Client: Let's open on the starting design, a nanobody aimed at a PIN domain-containing protein from an unclassified Massilia bacterium. Residues are counted straight along each chain, not by an antibody scheme.

Target sequence: MGLILFDTCILIDAGHGLAEALGELAYYPSADWAISSITWIEMIVGAQAGEEEETVRFLQTFQILELDQAIAAEAAAVRRHSVRSTPKIALADAIILATAKVHGLTFITRNTRDFKGKNVRIPYELRPSTTFSAVNIAPPP

Starting binder sequence: EVQLVESGGGLVQTGDSLRLSCAASGSISSKYDNAWFRQAPGKQRELVARVDNDGSTFYADFAKVRFTISRDTAKQTVYLQMSSLRPEDTAVYYCAVLEPFSVYWGQGTQVTVSS

Modelled complex:
């Protein structure tokens, strides 16, 4: 079983129909798709009126990995070690990264600032001037 | 719901050009994007090009000089014009319709480029 943990930004891009995000998801069997419960919260909070049912239906295709004490301990370590970063890693991001670390998962994100490591895959980046202009497309995994 | 049919593939020689077509039928959201992906033997599917709902285009590095994506929204048809083909372009080419949270794939059309 090789669960893949997807960061919130990838799911947001998928919600916009971005080919790079949808293509990244399609590289993996949907049975292997996982998110943190933090990502579930973020997606629901961001859903616009009339989008909530579709968003929930999409999220139900993922295995949701809950915050437990082991993940909380790792998140605290991650956030403490980021003290020299400007800005330091947000608590939500620390929890998501800790979820990947505790479960030993590949973590898919476009956030190059906060997330580094051999188990972090950056499948694409978006140009600052447009949200639909992907750059630095990584080869398929 | 959405059905995609690719056509235009075949066996060609290095340096040749080829135009792929993909016709979509069925109900499509008022906002959708199109893309072409390809999968070479023993490799994973990779993005070739996409055209967004507003007409903006994006190309993978290997494609940006030699390939052109276009679409005719009235016909719900997307095209991939491929020129200066090389053996490494040999792959099954898949078209895609991209909607919020969803991708619909065609069945693929084989392109084989002989040396």
């Amino acid at each position: 079983m090789g669960l893949i943990l997807f960061d919130t930004c990838i799911l947001i891009d998928a919600g916009h129909g971005l080919a790079e995000a949808l293509g990244e998801l399609a590289y993996y069997p949907s049975a292997d798709w996982a998110i943190s419960s933090i990502t579930w919260i973020e997606m629901i909070v961001g859903a616009q009126a009339g989008e909530e049912e579709e968003t929930v239906r999409f999220l139900q295709t993922f295995q949701i990995l809950e915050l437990d004490q082991a993940i909380a301990a790792e998140a605290a370590a991650v956030r403490r070690h980021s003290v020299r970063s400007t800005p330091k890693i947000a608590l939500a991001d620390a929890i998501i990264l800790a979820t990947a670390k505790v479960h030993g998962l590949t973590f898919i994100t476009r956030n190059t600032r906060d997330f580094k490591g051999k188990n972090v895959r950056i499948p694409y980046e978006l140009r600052p001037s447009t949200t639909f202009s992907a750059v630095n497309i990584a080869p398929p995994p | 719901e959405v059905q995609l049919v690719e056509s235009g593939g075949g066996l060609v020689q290095t340096g040749d050009s080829l135009r792929l077509s993909c016709a979509a039928s069925g109900s499509i959201s008022s906002k959708y994007d199109n893309a072409w992906f390809r999968q070479a033997p023993g490799k994973q599917r990779e993005l070739v090009a996409r055209v967004d709902n507003d007409g903006s285009t994006f190309y993978a590095d290997f494609a940006k000089v030699r390939f052109t994506i276009s679409r005719d929204t009235a016909k719900q048809t997307v095209y991939l014009q491929m020129s200066s083909l090389r053996p490494e372009d040999t792959a099954v080419y898949y078209c895609a319709v991209l909607e919020p949270f969803s991708v619909y794939w065609g069945q693929g059309t084989q392109v084989t480029v002989s040396s």

How does it sit?

Consultant: All the structures and binding outcomes discussed here are computational predictions, reasonable guesses from a structure prediction model rather than measured results. In the modelled complex, the binder leans on the target with both its third loop, CDR3, and its framework. In CDR3, the binder's Phe101 packs among the target's Ala14, Gly15, Met43, Glu54, Thr55 and Phe58, and its backbone hydrogen-bonds with Ala14's. Leu98 and Val103 rest on the target's Leu22. In CDR2, Arg50 forms a salt bridge with the target's Glu20, and Phe58 lies on Ala134 and Ile137. Framework residues Phe37, Gln44, Arg45 and Leu47 add contacts around Glu20, Gly23, Tyr27 and Pro140.

Client: The first round is D33N+N34M+V103I. Asp33 in CDR1 only brushes the target's Gly17, Asn34 has no steady contact, and Val103 sits on Leu22. What happens?

Consultant: The design ranks higher than the start, and all three mutations carry forward. Ile103 now reaches the target's Leu25 and Ala26 as well as Leu22, while Asn33 and Met34 still do little directly. The larger, greasy side chain probably suits that nonpolar patch better, though the three changes arrive together.

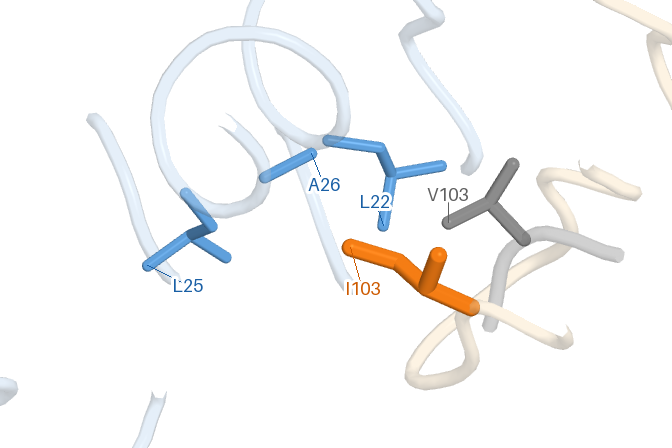
V103I, with the old side chain in gray, the new one in orange and the target's Leu22, Leu25 and Ala26 in blue. Dashes in these pictures mark polar contacts in a single prediction; the text counts only contacts that most of the models share.

Client: Next is F58I+S102R. The binder's Phe58 packs on the target's Ile137, and Ser102 in CDR3 grazes Leu22. Does a smaller greasy residue plus a positive charge change the ranking?

Consultant: It ranks level with the best design so far, which stays as it is. Ile58 loses steady contact, and Arg102 ends up near the target's Arg57, a like charge. Neither change looks helpful, yet the ranking hardly moves, and the contacts don't say why.

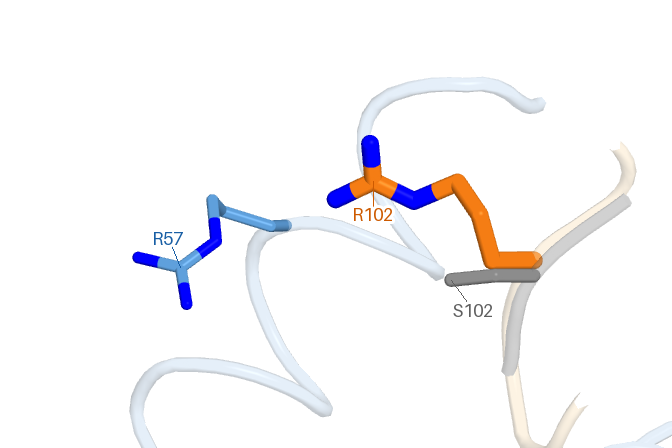
S102R, shown with the target's Arg57.

Client: Then D52P+F58W+P100D. Asp52 in CDR2 lightly touches the target's Ala19, Phe58 is on Ile137, and Pro100 in CDR3 packs on His16 and Gly17.

Consultant: This one ranks far lower, and the model no longer settles on a trustworthy placement, so there are no new contacts to read. Trading nonpolar Pro100 for a charged Asp may cost packing, but the round can't separate that from the other two mutations. None is kept.

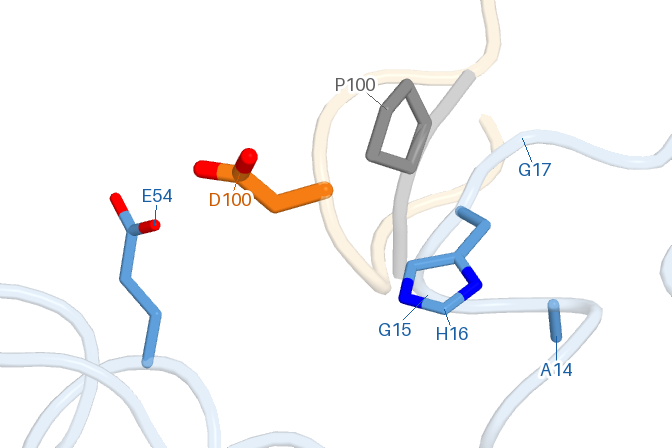
P100D, shown with the target's Ala14, Gly15, His16, Gly17 and Glu54.

Client: What about L98K+F101Y? That puts a charge where Leu98 meets the target's Leu22, and a hydroxyl on the ring that packs against Gly15, Glu54 and Phe58.

Consultant: It ranks far lower, again without a reliable pose, and the previous best stands. A charged Lys is presumably a poor partner for greasy Leu22. Tyr101 remains a suspect too, since both changes come at once.

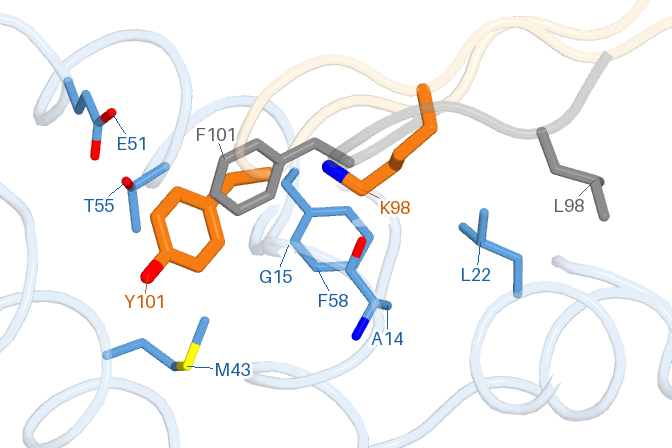
L98K and F101Y, shown with the target's Ala14, Gly15, Leu22, Met43, Glu51, Thr55 and Phe58.

Client: Now L98F+F101Y+S102A, which keeps position 98 greasy but makes it bigger, and trims Ser102 beside the target's Leu22.

Consultant: Also far lower, and the binding position is lost once more. Phe98 may simply be too large for the space Leu98 fills, but Tyr101 is present here as well, so blame can't be assigned. The best design so far is unchanged.

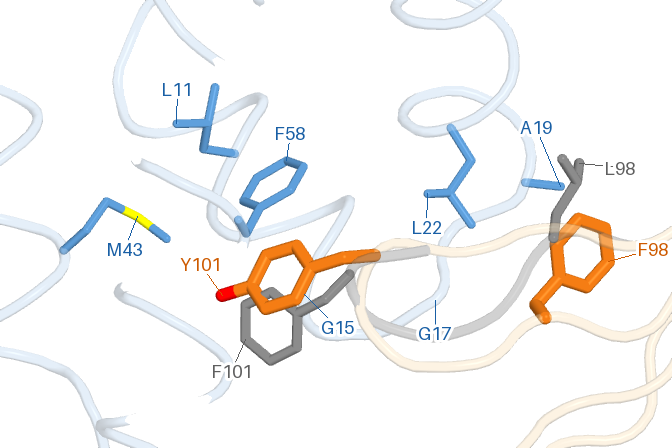
L98F and F101Y, shown with the target's Leu11, Gly15, Gly17, Ala19, Leu22, Met43 and Phe58.

Client: P100L+F101D swaps one nonpolar residue for another near the target's His16 and Gly17, and puts an acid in place of the Phe101 ring.

Consultant: The pair ranks far lower, with no dependable pose, and is dropped. Asp101 would give up the ring and bring a negative charge to a site that includes the target's Glu54, a likely reason for trouble. P100L is not tested by itself.

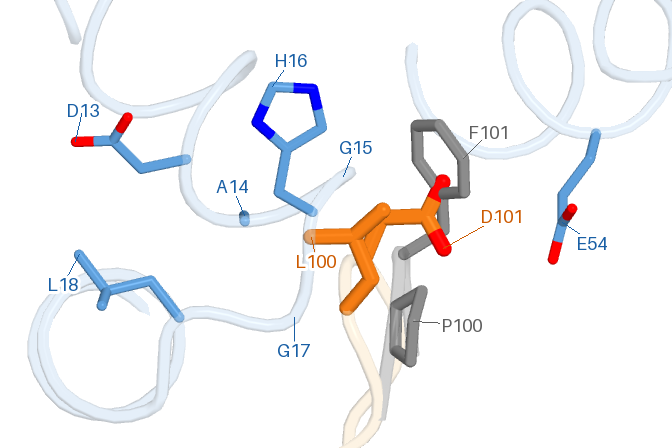
P100L and F101D, laid onto the earlier design's pose, near the target's Asp13, Ala14, Gly15, His16, Gly17, Leu18 and Glu54.

Client: And L98F+P100D+S102R, three CDR3 mutations together, with Phe101 left alone?

Consultant: It ranks far lower, and the model can't place the binder with confidence, so the best design so far holds. Keeping Phe101 is evidently not enough. S102R was part of a round that ranked level, so suspicion leans towards L98F and P100D, without separating them.

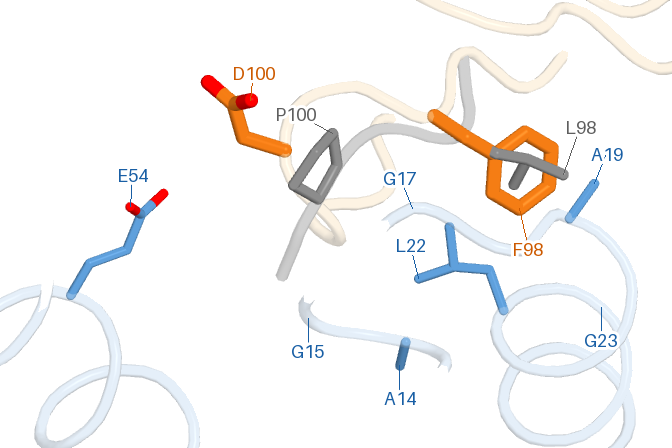
L98F and P100D, laid onto the earlier design's pose, near the target's Ala14, Gly15, Gly17, Ala19, Leu22, Gly23 and Glu54.

Client: The following round is S29P+F58A. Ser29 in CDR1 has no steady contact, while Phe58 would shrink to a methyl group beside the target's Ile137.

Consultant: This ranks higher, and both mutations carry forward. Ala58 only brushes the target's Glu20, Ala134 and Ile137, but the whole pose shifts. The side chain of Asn33 now hydrogen-bonds to His16's backbone, Glu46 packs on Pro140, and Phe37 moves from Ala26 to Gly23, while Pro100 loses its packing on His16 and Gly17. Less bulk at 58 may let the binder resettle, though S29P could contribute.

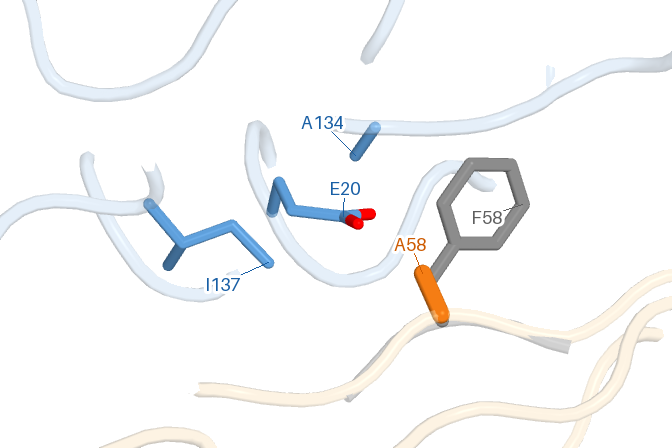
F58A, with the earlier binder laid onto the new pose, near the target's Glu20, Ala134 and Ile137.

Client: From there, A58N+E99T+F101L. Glu99 grazes the target's Ala14, Gly17 and Leu22, and Phe101 packs across Ala14, Gly15, Met43, Glu54, Thr55 and Phe58.

Consultant: It ranks far lower, the pose is no longer credible, and nothing is kept. Leu101 stays greasy but lacks the flat ring, so it probably fills the site less well. Asn58 and Thr99 may share the fault.

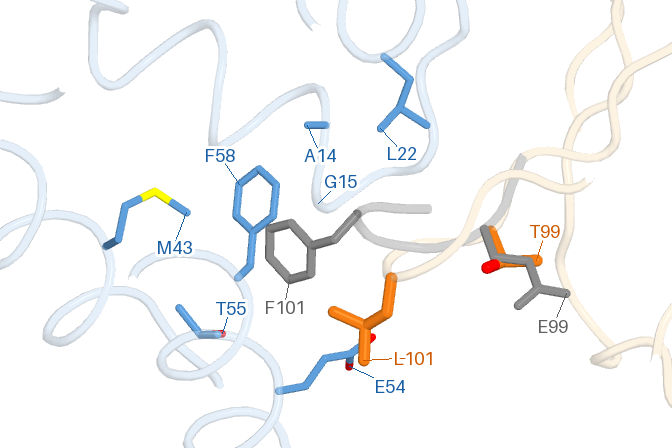
E99T and F101L, laid onto the earlier design's pose, near the target's Ala14, Gly15, Leu22, Met43, Glu54, Thr55 and Phe58.

Client: Then I28L+R50D+S102T. Ile28 is away from the target, Ser102 grazes Leu22, and Arg50 holds the salt bridge with Glu20 and a side-chain hydrogen bond to Phe132's backbone.

Consultant: The trio ranks higher and becomes the best design so far. That is surprising: Asp50 gives up both bonds and sits near Glu20, a like charge, keeping only its packing on Ala19. Leu47 gains a backbone hydrogen bond to the target's Tyr27, but the contacts don't really explain the gain.

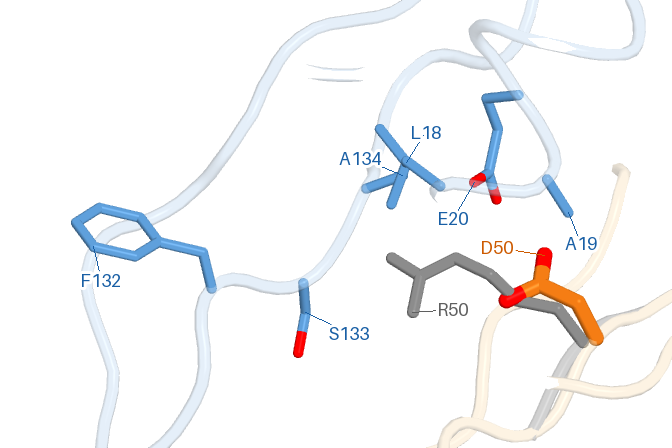
R50D, shown with the target's Leu18, Ala19, Glu20, Phe132, Ser133 and Ala134.

Client: S56Y+Y59I works at the edge of CDR2, where Ser56 brushes the target's Thr131 and Tyr59 brushes Ile137.

Consultant: No real change: it ranks level, and neither mutation is adopted. Tyr56 does pack on Thr131, while Ile59 touches Ile137 as lightly as Tyr59 did. Extra contact at this rim seems to count for little.

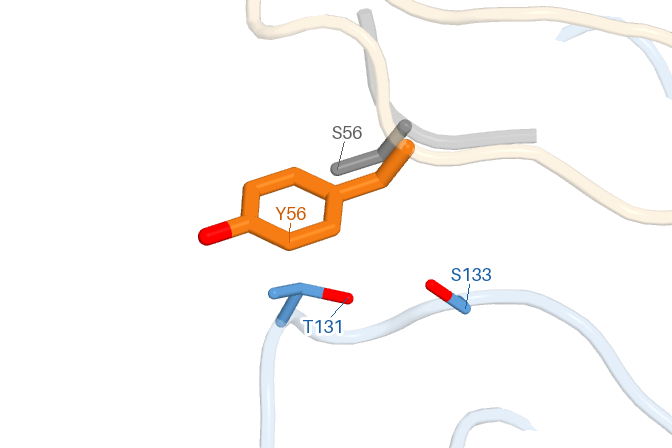
S56Y, shown with the target's Thr131 and Ser133.

Client: D50R+A58I+T102I brings back Arg50, enlarges the residue on the target's Ala134, and makes position 102 greasier.

Consultant: It ranks lower, so the best design so far stays. Arg50 recovers its salt bridge with Glu20 and its bond to Phe132's backbone, but Ile58 moves to Ser133. Gln44 and Leu47 both lose hydrogen bonds to Tyr27, and Leu47 leaves Ile137. Added bulk at 58 may disturb that framework contact, though the mutations aren't separated.

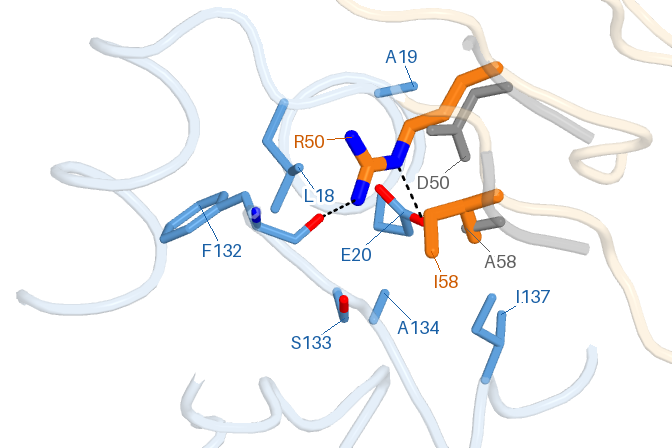
D50R and A58I, shown with the target's Leu18, Ala19, Glu20, Phe132, Ser133, Ala134 and Ile137.

Client: D52N+Y59D+L98W, then. Asp52 and Tyr59 touch the target lightly, at Thr131 and Ile137, while Leu98 packs on Gly17, Ala19 and Leu22.

Consultant: The result ranks far lower, with no pose to rely on, and is set aside. Trp98 is much bulkier than Leu98 and may not fit there, but Asp59 also puts a charge near greasy Ile137.

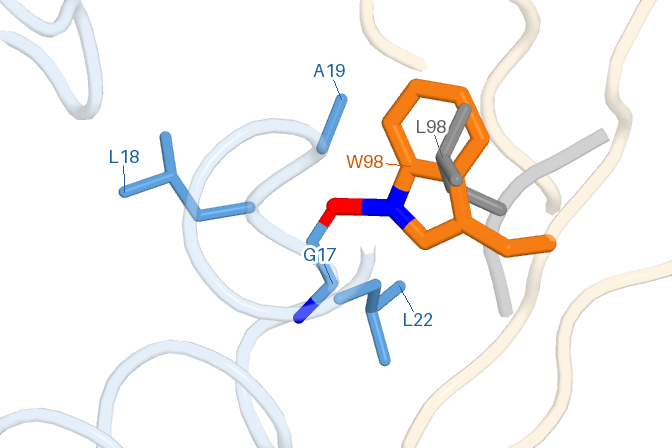
L98W, shown with the target's Gly17, Leu18, Ala19 and Leu22.

Client: How about D50T+D52R+F101Y? It removes one acid, turns another into a base, and tries Tyr101 with Leu98 intact.

Consultant: It ranks level, so the best design so far is retained. Arg52 makes a salt bridge with the target's Glu20 and a side-chain bond to Phe132's backbone, yet there is no net gain. Tyr101 keeps the backbone pairing with Ala14 and most of the packing, losing only Thr55. The extra hydroxyl therefore appears tolerable in this setting.

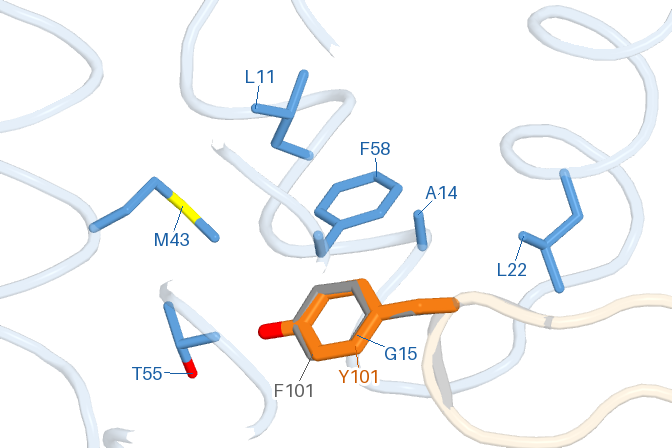
F101Y, shown with the target's Leu11, Ala14, Gly15, Leu22, Met43, Thr55 and Phe58.

Client: And Y59F+P100E+T102S, where Pro100 lightly touches the target's Ala14, Gly15, Gly17 and Glu54?

Consultant: It ranks lower and isn't kept. Phe59 and Ser102 touch the target much as their predecessors did. Glu100 packs on Gly15 but sits near Glu51 and Glu54, so repulsion between like charges is a reasonable suspicion.

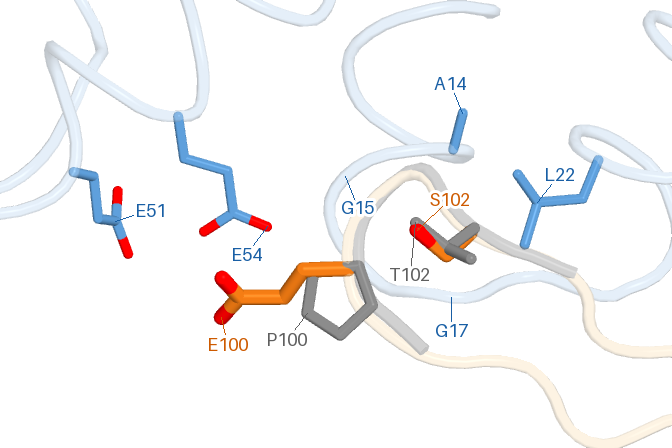
P100E and T102S, shown with the target's Ala14, Gly15, Gly17, Leu22, Glu51 and Glu54.

Client: Where does that leave the design overall?

Consultant: The overall best is the design from the I28L+R50D+S102T round, which also carries D33N+N34M+V103I and S29P+F58A. It ranks far higher than the start, with a confident predicted interface.

Final binder sequence: EVQLVESGGGLVQTGDSLRLSCAASGSLPSKYNMAWFRQAPGKQRELVADVDNDGSTAYADFAKVRFTISRDTAKQTVYLQMSSLRPEDTAVYYCAVLEPFTIYWGQGTQVTVSS

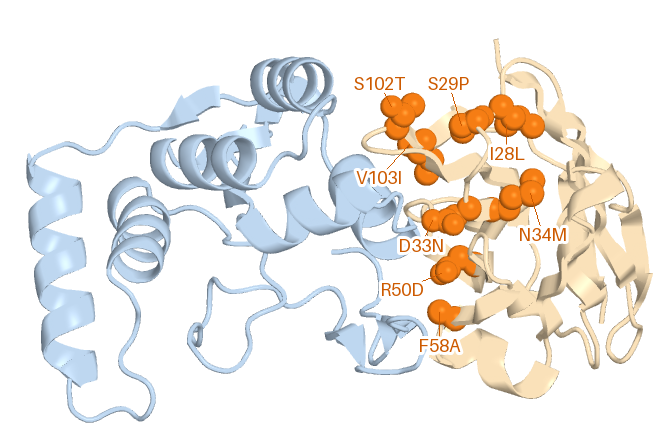
The whole final complex, with the target in pale blue, the binder in pale orange and the side chains that differ from the start as orange spheres.

Client: So what does this target want from a binder?

Consultant: The predictions favor a greasy CDR3 core. Position 101 wants an aromatic ring among Ala14, Gly15, Met43, Glu54, Thr55 and Phe58: Phe is the safe choice, Tyr can hold the same place, and the rounds with Asp or Leu fare badly. Position 98 favors Leu against Gly17, Ala19 and Leu22; every round with Lys, Phe or Trp there ranks far lower, always alongside other mutations. Ile103 suits Leu22.

At 100, keep Pro and avoid acids, given the target's nearby Glu51 and Glu54; Leu also appears only in a failed combination. At 58, small Ala is favored, while Asn, Ile and Trp bring no gain in their mixed rounds. The framework matters as well: Phe37 packs on Gly23, Glu46 on Pro140, and Gln44 and Leu47 hold Tyr27. Changes that disturb these contacts look risky, although one round loses Gln44's bond and still ranks level.

The charge lesson is less tidy. A salt bridge to Glu20, from Arg50 or Arg52, looks attractive but never lifts the ranking in the rounds that add one, and Asp50 or Thr50 serves at least as well. Position 102 barely touches the target and seems forgiving. Most of these mutations travel in groups, so treat each preference as a lead to test singly.